The target is dTDP-4-dehydrorhamnose 3,5-epimerase from Paracoccaceae.

Target sequence: MTDLLHQTLAAASKDQPTTTTDGTYLERHPHGLRERRAQTITDDRGSLFEIWNKQWAFDDQPMEQVYITTLRPNVVKGWSLHKTHEDRYFIVKGTMQVVLYDVRPDSPTRGHLFKLTLSDQARRLITIPTFVWHADYNVGQDECLLINMPTKIYNYADPDKWRLPIDTDLIPHQFPGARGY

Starting minibinder sequence: GDSDEEAEEALDAIFNRFFRELRRIIQEYLDDPDGSTQELKQKVQEAAAEYNEEMREQRERDEEAADS

In silico complex, binder last:
């Protein structure tokens, strides 16, 4: 006997938890990506959040350059890979999906694709490890504003940056309807 | 060495000053319902340019001290 309840359930997907019972986020990450959620401090003048605090000891890498990147809605910046430096991303405004593809031969997450959403509703600091392809996709309705604090000063004469087209078949991901950067 | 510690402290001071300024600029933008994204980008770019110049100058001073 098949009724509407059973028919609809047979076609459905059961939702999976996104947090532990204590609220810890279950998002999958490529090996070596570090993350720290921004703490919002509220007082009688408003709210503020910390982007970086040296006492956190988040990593022991240099902080010698800070970039601002903006992306218009529905724009993808990528694919990019760095060999000698990590990026440190912090979203100031908007919602941006970071898509990561791990090609490191000795990585426990080799060959896996990851999607992280950075949002001004739940700000966090993340790193992008070396030899991990990444693309930044503005999935929001407004221009997004991202702070990048790479672990190495940009060398204009010999940039540590490699590229693939956003529609490459070498990475198992497509950005339907998005404009490449 | 003492000169290594002084150089690290000087670079940390430049970074902490920039970070405080950056946070202030961003917070003022977020608190202003009429805030302009273009003004925010300009202020952040100006603060970052000043930070980059201060870091460059400090590294030159540290290199000169190490050569002494």
């Amino acid at each position: 006997m098949t009724d509407l309840l059973h028919q609809t359930l047979a076609a459905a997907s059961k939702d999976q938890p996104t947090t532990t019972t204590d609220g810890t986020y279950l998002e999958r990450h490529p090996h070596g990506l570090r993350e720290r959620r921004a703490q919002t401090i509220t007082d009688d003048r408003g709210s503020l959040f910390e982007i970086w605090n040296k006492q956190w000891a988040f990593d022991d890498q240099p902080m010698e350059q800070v970039y601002i990147t903006t992306l218009r809605p529905n724009v993808v910046k990528g694919w990019s890979l760095h060999k000698t430096h990590e990026d440190r991303y912090f979203i100031v405004k908007g919602t941006m999906q970071v898509v990561l593809y791990d090609v490191r031969p000795d990585s426990p997450t080799r060959g896996h694709l990851f999607k992280l959403t950075l949002s001004d509703q739940a700000r966090r600091l993340i790193t992008i490890p070396t030899f991990v392809w990444h693309a930044d996709y503005n999935v929001g309705q407004d221009e997004c504003l991202l702070i990048n604090m790479p672990t190495k000063i940009y060398n204009y004469a010999d940039p540590d940056k490699w590229r693939l087209p956003i529609d490459t078949d070498l990475i198992p991901h497509q950005f339907p309807g998005a404009r490449g950067y | 060495g003492d000169s290594d510690e002084e150089a690290e402290e000087a670079l940390d001071a430049i970074f902490n000053r920039f970070f405080r300024e950056l946070r202030r600029i961003i917070q003022e933008y977020l608190d202003d319902p009429d805030g302009s994204t273009q003004e925010l980008k300009q202020k952040v770019q100006e603060a970052a340019a000043e930070y980059n110049e201060e870091m460059r100058e400090q590294r030159e001073r540290d290199e000169e001290a190490a050569d002494s």

All structures and outcomes here are computed predictions, and none has been tested by experiment.

## Variant 1

Would one expect a binder with F18->Y and Y29->K to bind less well than the starting design, our first baseline?

Prediction: Yes, weaker binding is expected. In the baseline's helix 1, F18 rests on the target's V66, and Y29 packs against and hydrogen-bonds to the target's K93. A lysine facing K93 could be repelled, but the variant cannot be placed reliably on the target, so the cause is uncertain.

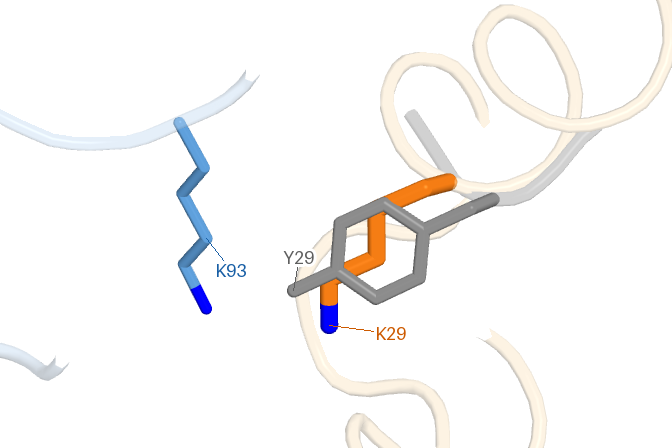
Y29->K beside the target's K93, overlaid on the earlier pose, with the old side chain gray, the new one orange and the target residue blue. Only one of the repeated predictions is pictured each time, with dashes for its possible hydrogen bonds; the description keeps to bonds found in a majority of the models.

## Variant 2

Should Y29->H with T37->D be avoided?

Prediction: No, the pair boosts modelled binding and enters the baseline. H29 gives up the hydrogen bond to the target's K93, but D37 in helix 2 forms a salt bridge with that lysine, which threonine only grazed. The binder's K41 also trades a hydrogen bond to the target's T70 for a salt bridge with E143. The new charge pairs plausibly outweigh the losses.

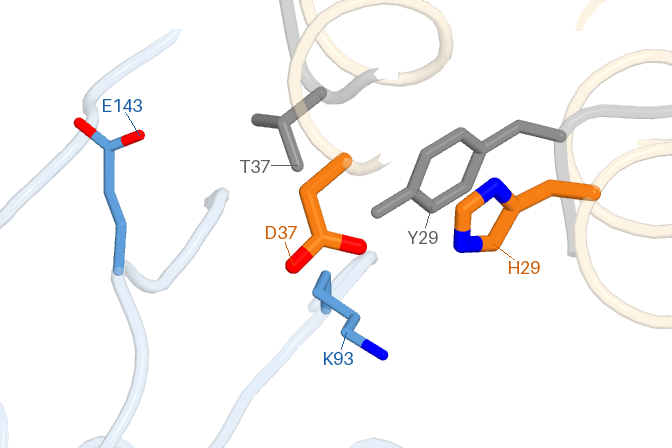
T37->D and Y29->H with the target's K93 and E143.

## Variant 3

Is E8->V with L40->F harmful or helpful to the complex?

Prediction: Harmful. Valine cannot keep the salt bridge between E8, in helix 1, and the target's K54. In helix 2, L40 fits against the target's V92, K93 and L145, where a rigid ring may be too bulky. The variant has no reliable modelled placement, so both explanations are tentative.

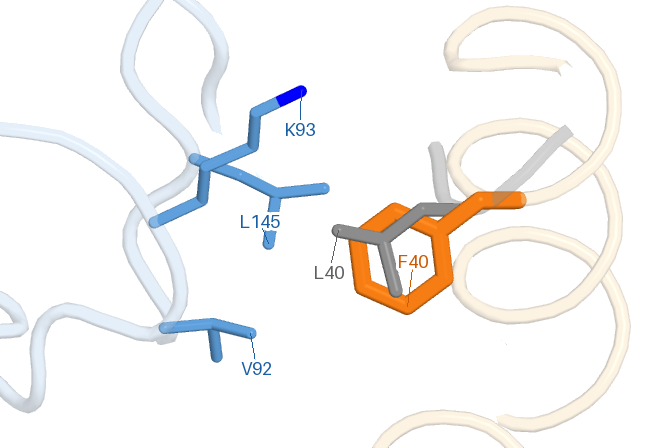
L40->F beside the target's V92, K93 and L145.

## Variant 4

Would one anticipate weaker binding with L30->E and Y51->F?

Prediction: No, far better binding is anticipated, and both substitutions are kept. L30 in helix 1 hardly reaches the target's R123, whereas E30 forms a salt bridge with it. In helix 2, F51 lacks the hydroxyl that bonded to the backbone of the target's M63, but packs against M63 and Q65 as well as V66. The binder's M55 and R59 gain contacts nearby. Charge pairing and closer packing may both contribute.

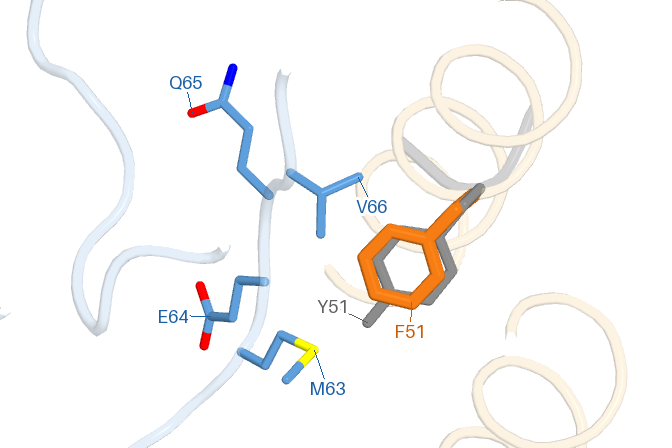
Y51->F along the target's M63, E64, Q65 and V66.

## Variant 5

Should one steer clear of L40->T with F51->L?

Prediction: Yes, computed binding drops sharply. The smaller, more polar T40 loses leucine's hold on the target's V92, K93 and L145. L51 keeps only the target's V66, where the ring also covered M63 and Q65. Helix 2 thus sheds packing at two separate places, which probably explains the large loss.

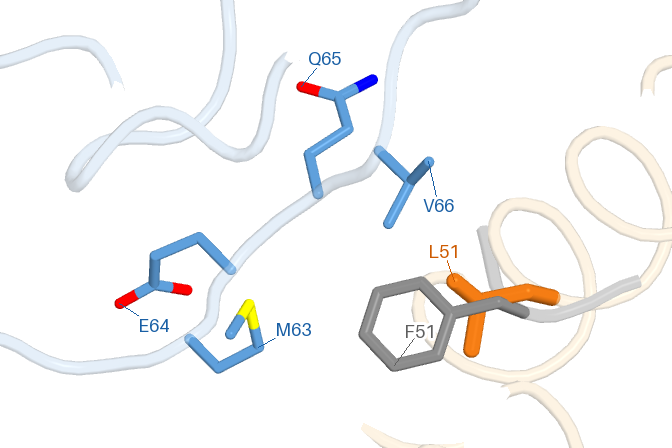
F51->L beside the target's M63 to V66.

## Variant 6

Does D12->W with F15->E harm or help the complex?

Prediction: Neither; it is roughly neutral, and the baseline stays. In helix 1, W12 still lies against the target's K54 but loses aspartate's salt bridge. E15 gives up phenylalanine's contact with the target's M63, takes over the bridge to K54 and hydrogen-bonds to W52. Gains and losses appear to cancel.

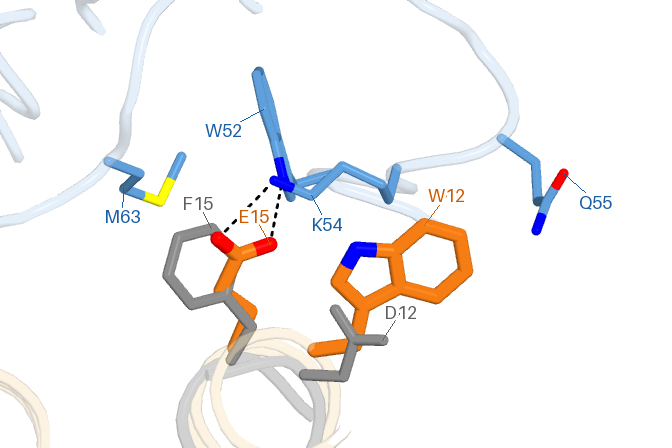
F15->E and D12->W with the target's W52, K54, Q55 and M63.

## Variant 7

Would F15->V with L22->F be expected to bind less well than the baseline?

Prediction: No, better binding is expected, and this becomes the baseline. V15 still reaches the target's M63 despite being smaller. Further along helix 1, L22 touches the target's I51 and I147, and F22 adds I68 and V92. The ring seems to fill this hydrophobic patch more completely, though neither substitution is tested alone.

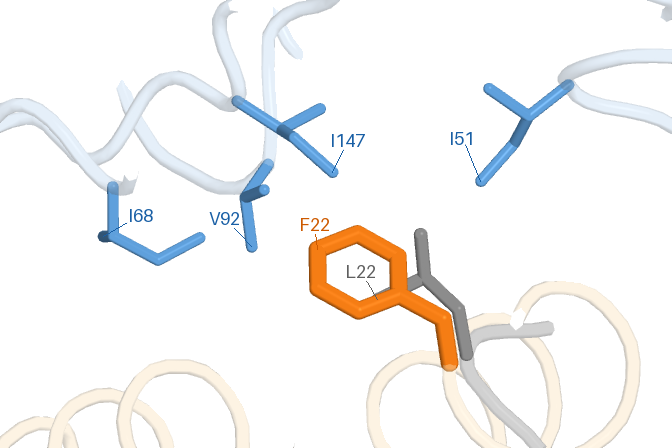
L22->F among the target's I51, I68, V92 and I147.

## Variant 8

Should Q27->K with H29->F be avoided?

Prediction: Yes, modelled binding drops. In helix 1, F29 leans on the target's K93 more than histidine does, but K27 largely loses glutamine's contact with the target's S47. The binder's K41 also loses its salt bridge to the target's E143, and F22 exchanges the target's I68 for F90. The added packing apparently fails to compensate.

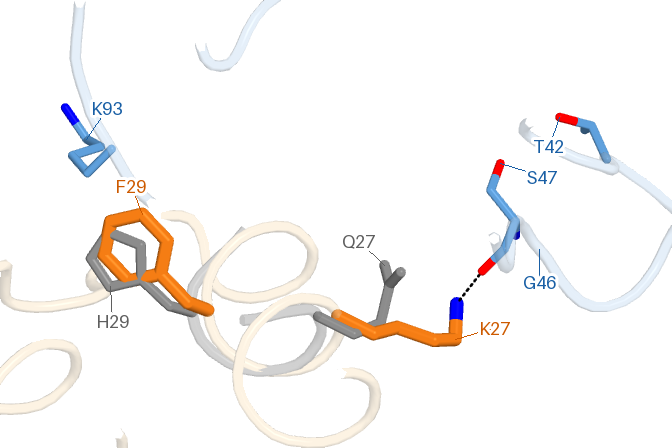
Q27->K and H29->F with the target's T42, G46, S47 and K93.

## Variant 9

Is R23->Y with N52->Q harmful or helpful?

Prediction: Harmful. R23 in helix 1 rests on the target's F49 and hydrogen-bonds to its backbone. Y23 spreads over F49, E50 and I51, bonding instead to the backbone of I51 and W52. The binder's Q52, in helix 2, keeps asparagine's contacts. These local changes do not explain the decline; the cost may lie elsewhere, as F22 leaves the target's I51 and I68, and L40 leaves its L145.

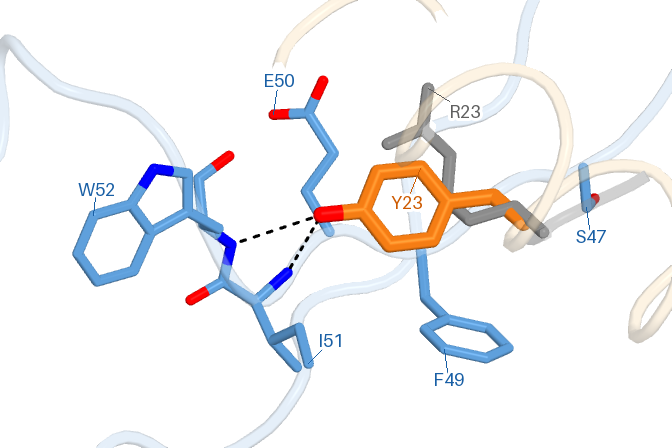
R23->Y beside the target's S47, F49, E50, I51 and W52.

## Variant 10

Would one expect F19->V with F51->H to weaken binding?

Prediction: Yes, weaker binding is expected. F19 in helix 1 sits among the target's I51, W52, M63 and M149, of which the short valine reaches only I51. H51 gains a hydrogen bond to the backbone of the target's M63 but loses packing against E64 and Q65. One polar bond seems a poor exchange for the surface that two phenylalanines cover.

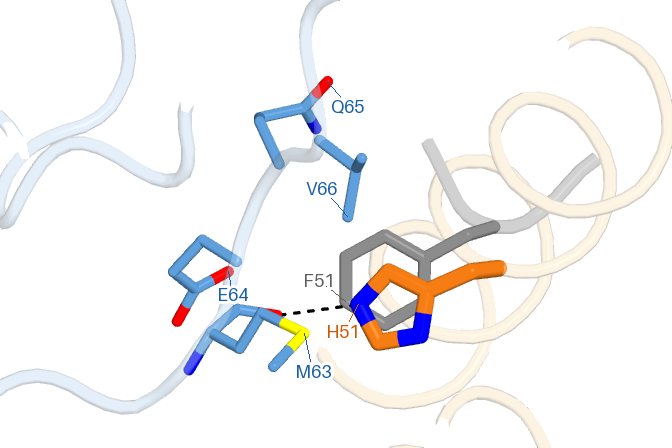
F51->H along the target's M63 to V66.

## Variant 11

Is F19->Y with R59->I a pair to avoid?

Prediction: Yes, computed binding falls. Y19 keeps phenylalanine's neighbours but brings a hydroxyl into largely nonpolar surroundings. Late in helix 2, I59 touches the target's E64, yet lacks arginine's hydrogen bond to that residue's backbone and its contact with the target's I153. Either substitution could be responsible.

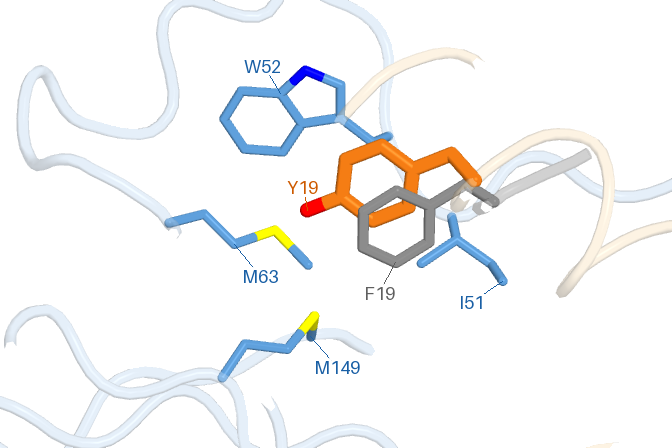
F19->Y among the target's I51, W52, M63 and M149.

## Variant 12

Is F19->Y harmful or helpful when paired with L40->M?

Prediction: The pair is very harmful. This time Y19 loses the target's I51, while M40 keeps the target's V92 and K93 but not L145. The binder's F18 and F22 also lose the target's I147 and V92, respectively. Both variants with Y19 fare worse, which casts suspicion on the hydroxyl, and the steeper fall here suggests that flexible methionine replaces branched leucine poorly.

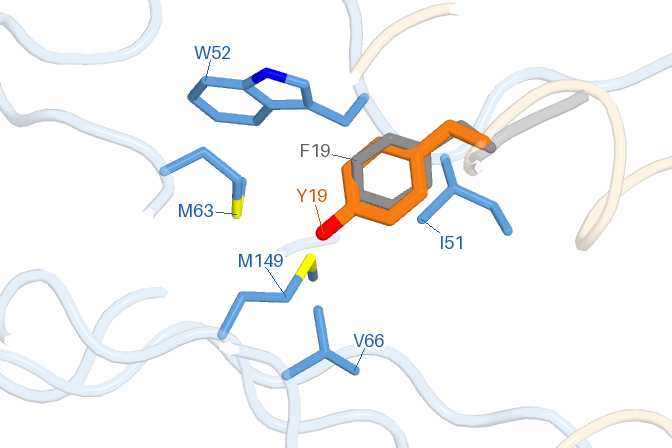
F19->Y with the target's I51, W52, M63, V66 and M149.

## Variant 13

Would one anticipate poorer binding from F19->L with E30->F?

Prediction: Yes, much weaker binding is anticipated. L19 holds the target's I51 and W52 but falls short of M63 and M149. F30 forfeits the salt bridge with the target's R123 and only brushes its surroundings. Hydrophobicity alone seems insufficient, with reach likely mattering at position 19 and charge at position 30.

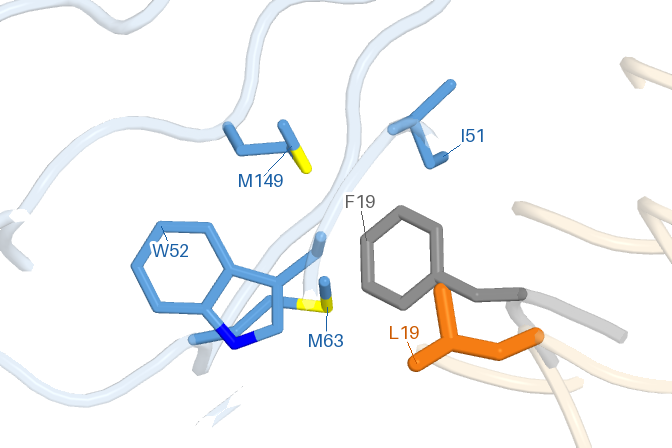
F19->L among the target's I51, W52, M63 and M149.

## Variant 14

Should D31->I with N52->R be avoided?

Prediction: Yes, modelled binding declines. D31 in helix 1 has no lasting contact with the target, whereas I31 meets its R45. R52 retains asparagine's packing against the target's Q65 and hydrogen bond to the V66 backbone, and adds Y67. These gains leave the decline unexplained.

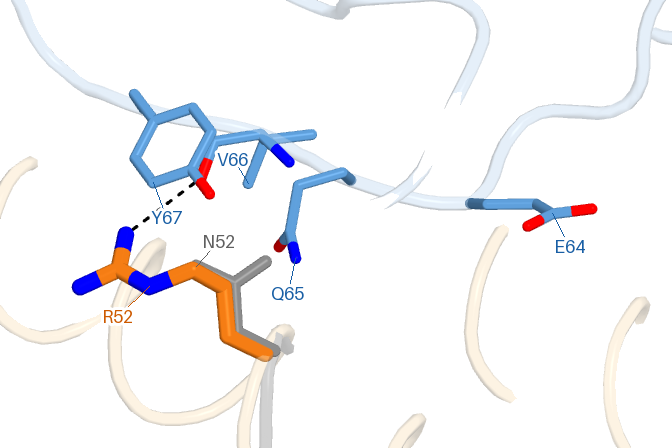
N52->R beside the target's E64, Q65, V66 and Y67.

## Variant 15

Does H29->Y with A48->S hurt or help the complex?

Prediction: It hurts. Restoring tyrosine renews packing against the target's K93, without the original hydrogen bond. In helix 2, A48 rests on the target's I68, and S48 also reaches V66, placing a hydroxyl by two nonpolar side chains. That mismatch may be costly, as may the contacts lost by the binder's F18, F22 and R23.

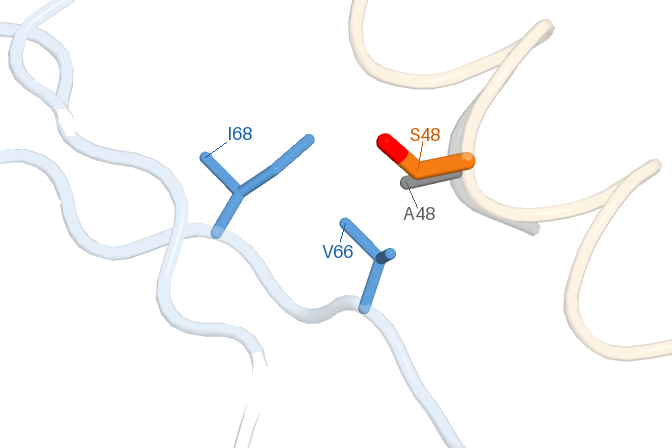
A48->S beside the target's V66 and I68.

## Variant 16

Would V44->F with A48->V be expected to bind less well than the baseline?

Prediction: Yes, weaker binding is expected. Both original helix 2 residues face the target's I68. F44 turns to the target's V92 and L145 instead, while V48 adds V66. In helix 1, F18 loses the target's I147 and F22 loses I68, so the extra bulk may disturb the seating of the neighbouring helix.

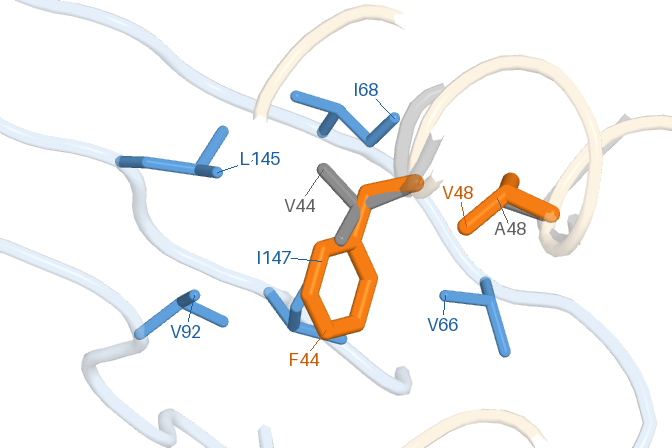
V44->F and A48->V with the target's V66, I68, V92, L145 and I147.

## Variant 17

Should one avoid E8->W with F51->I?

Prediction: Yes, computed binding drops. W8 lies against the target's K54 and P62, but the salt bridges to K54 from both E8 and D12 disappear. I51 touches only V66 of the target's M63 to V66 stretch, as leucine did earlier, suggesting that a flat ring covers this loop better than a branched chain.

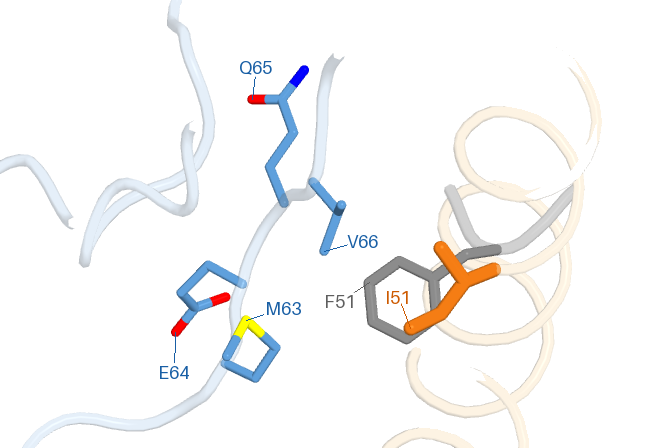
F51->I along the target's M63 to V66.

## Variant 18

Is I26->L with V44->A harmful or helpful?

Prediction: Harmful. L26 in helix 1 still meets the target's F49 and V92, and A44 still meets its I68. However, the binder's R23, Q27 and L40 lose packing against the target's F49, S47 and V92, respectively. Even conservative changes of shape may loosen neighbouring contacts.

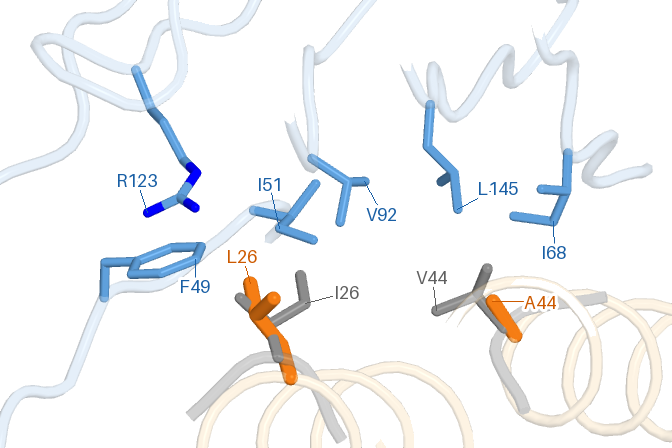
I26->L and V44->A with target residues including F49, I68 and V92.

## The final design

The best design is variant 7, predicted to bind far better than the start. It carries F15->V, L22->F, Y29->H, L30->E, T37->D and Y51->F.

Final sequence: GDSDEEAEEALDAIVNRFFREFRRIIQEHEDDPDGSDQELKQKVQEAAAEFNEEMREQRERDEEAADS

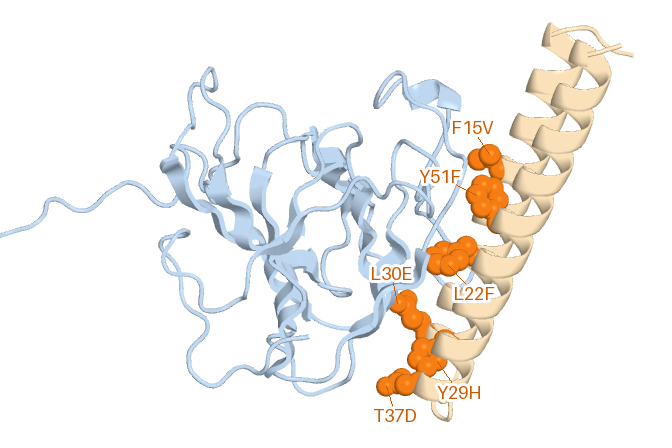
The final complex, with the target pale blue, the binder pale orange and the side chains that differ from the start as orange spheres.

## What does this target want from a binder?

The predictions favor a hydrophobic centre built on phenylalanines, although every substitution comes in a pair, so single-position preferences are inferences. The binder's F19 covers the target's I51, W52, M63 and M149; F22 spans its I51, I68, V92 and I147; and F51 lies along its M63 to V66 loop. The binder's F18, I26 and L40 extend this surface, with compact V44 and A48 facing the target's I68.

Around that centre, they favor complementary charges: the binder's E30 opposite the target's R123, D37 opposite K93, K41 opposite E143, and acidic residues near K54. The binder's R23, N52 and R59 add hydrogen bonds to the target's backbone.

The predictions disfavor smaller or more polar residues at binder positions 19 and 51, the replacements tried for L40, extra bulk at 44 and 48, and giving up a salt bridge without replacing it. Added contacts alone are an unreliable guide, since several variants gain them and still have weaker predicted binding.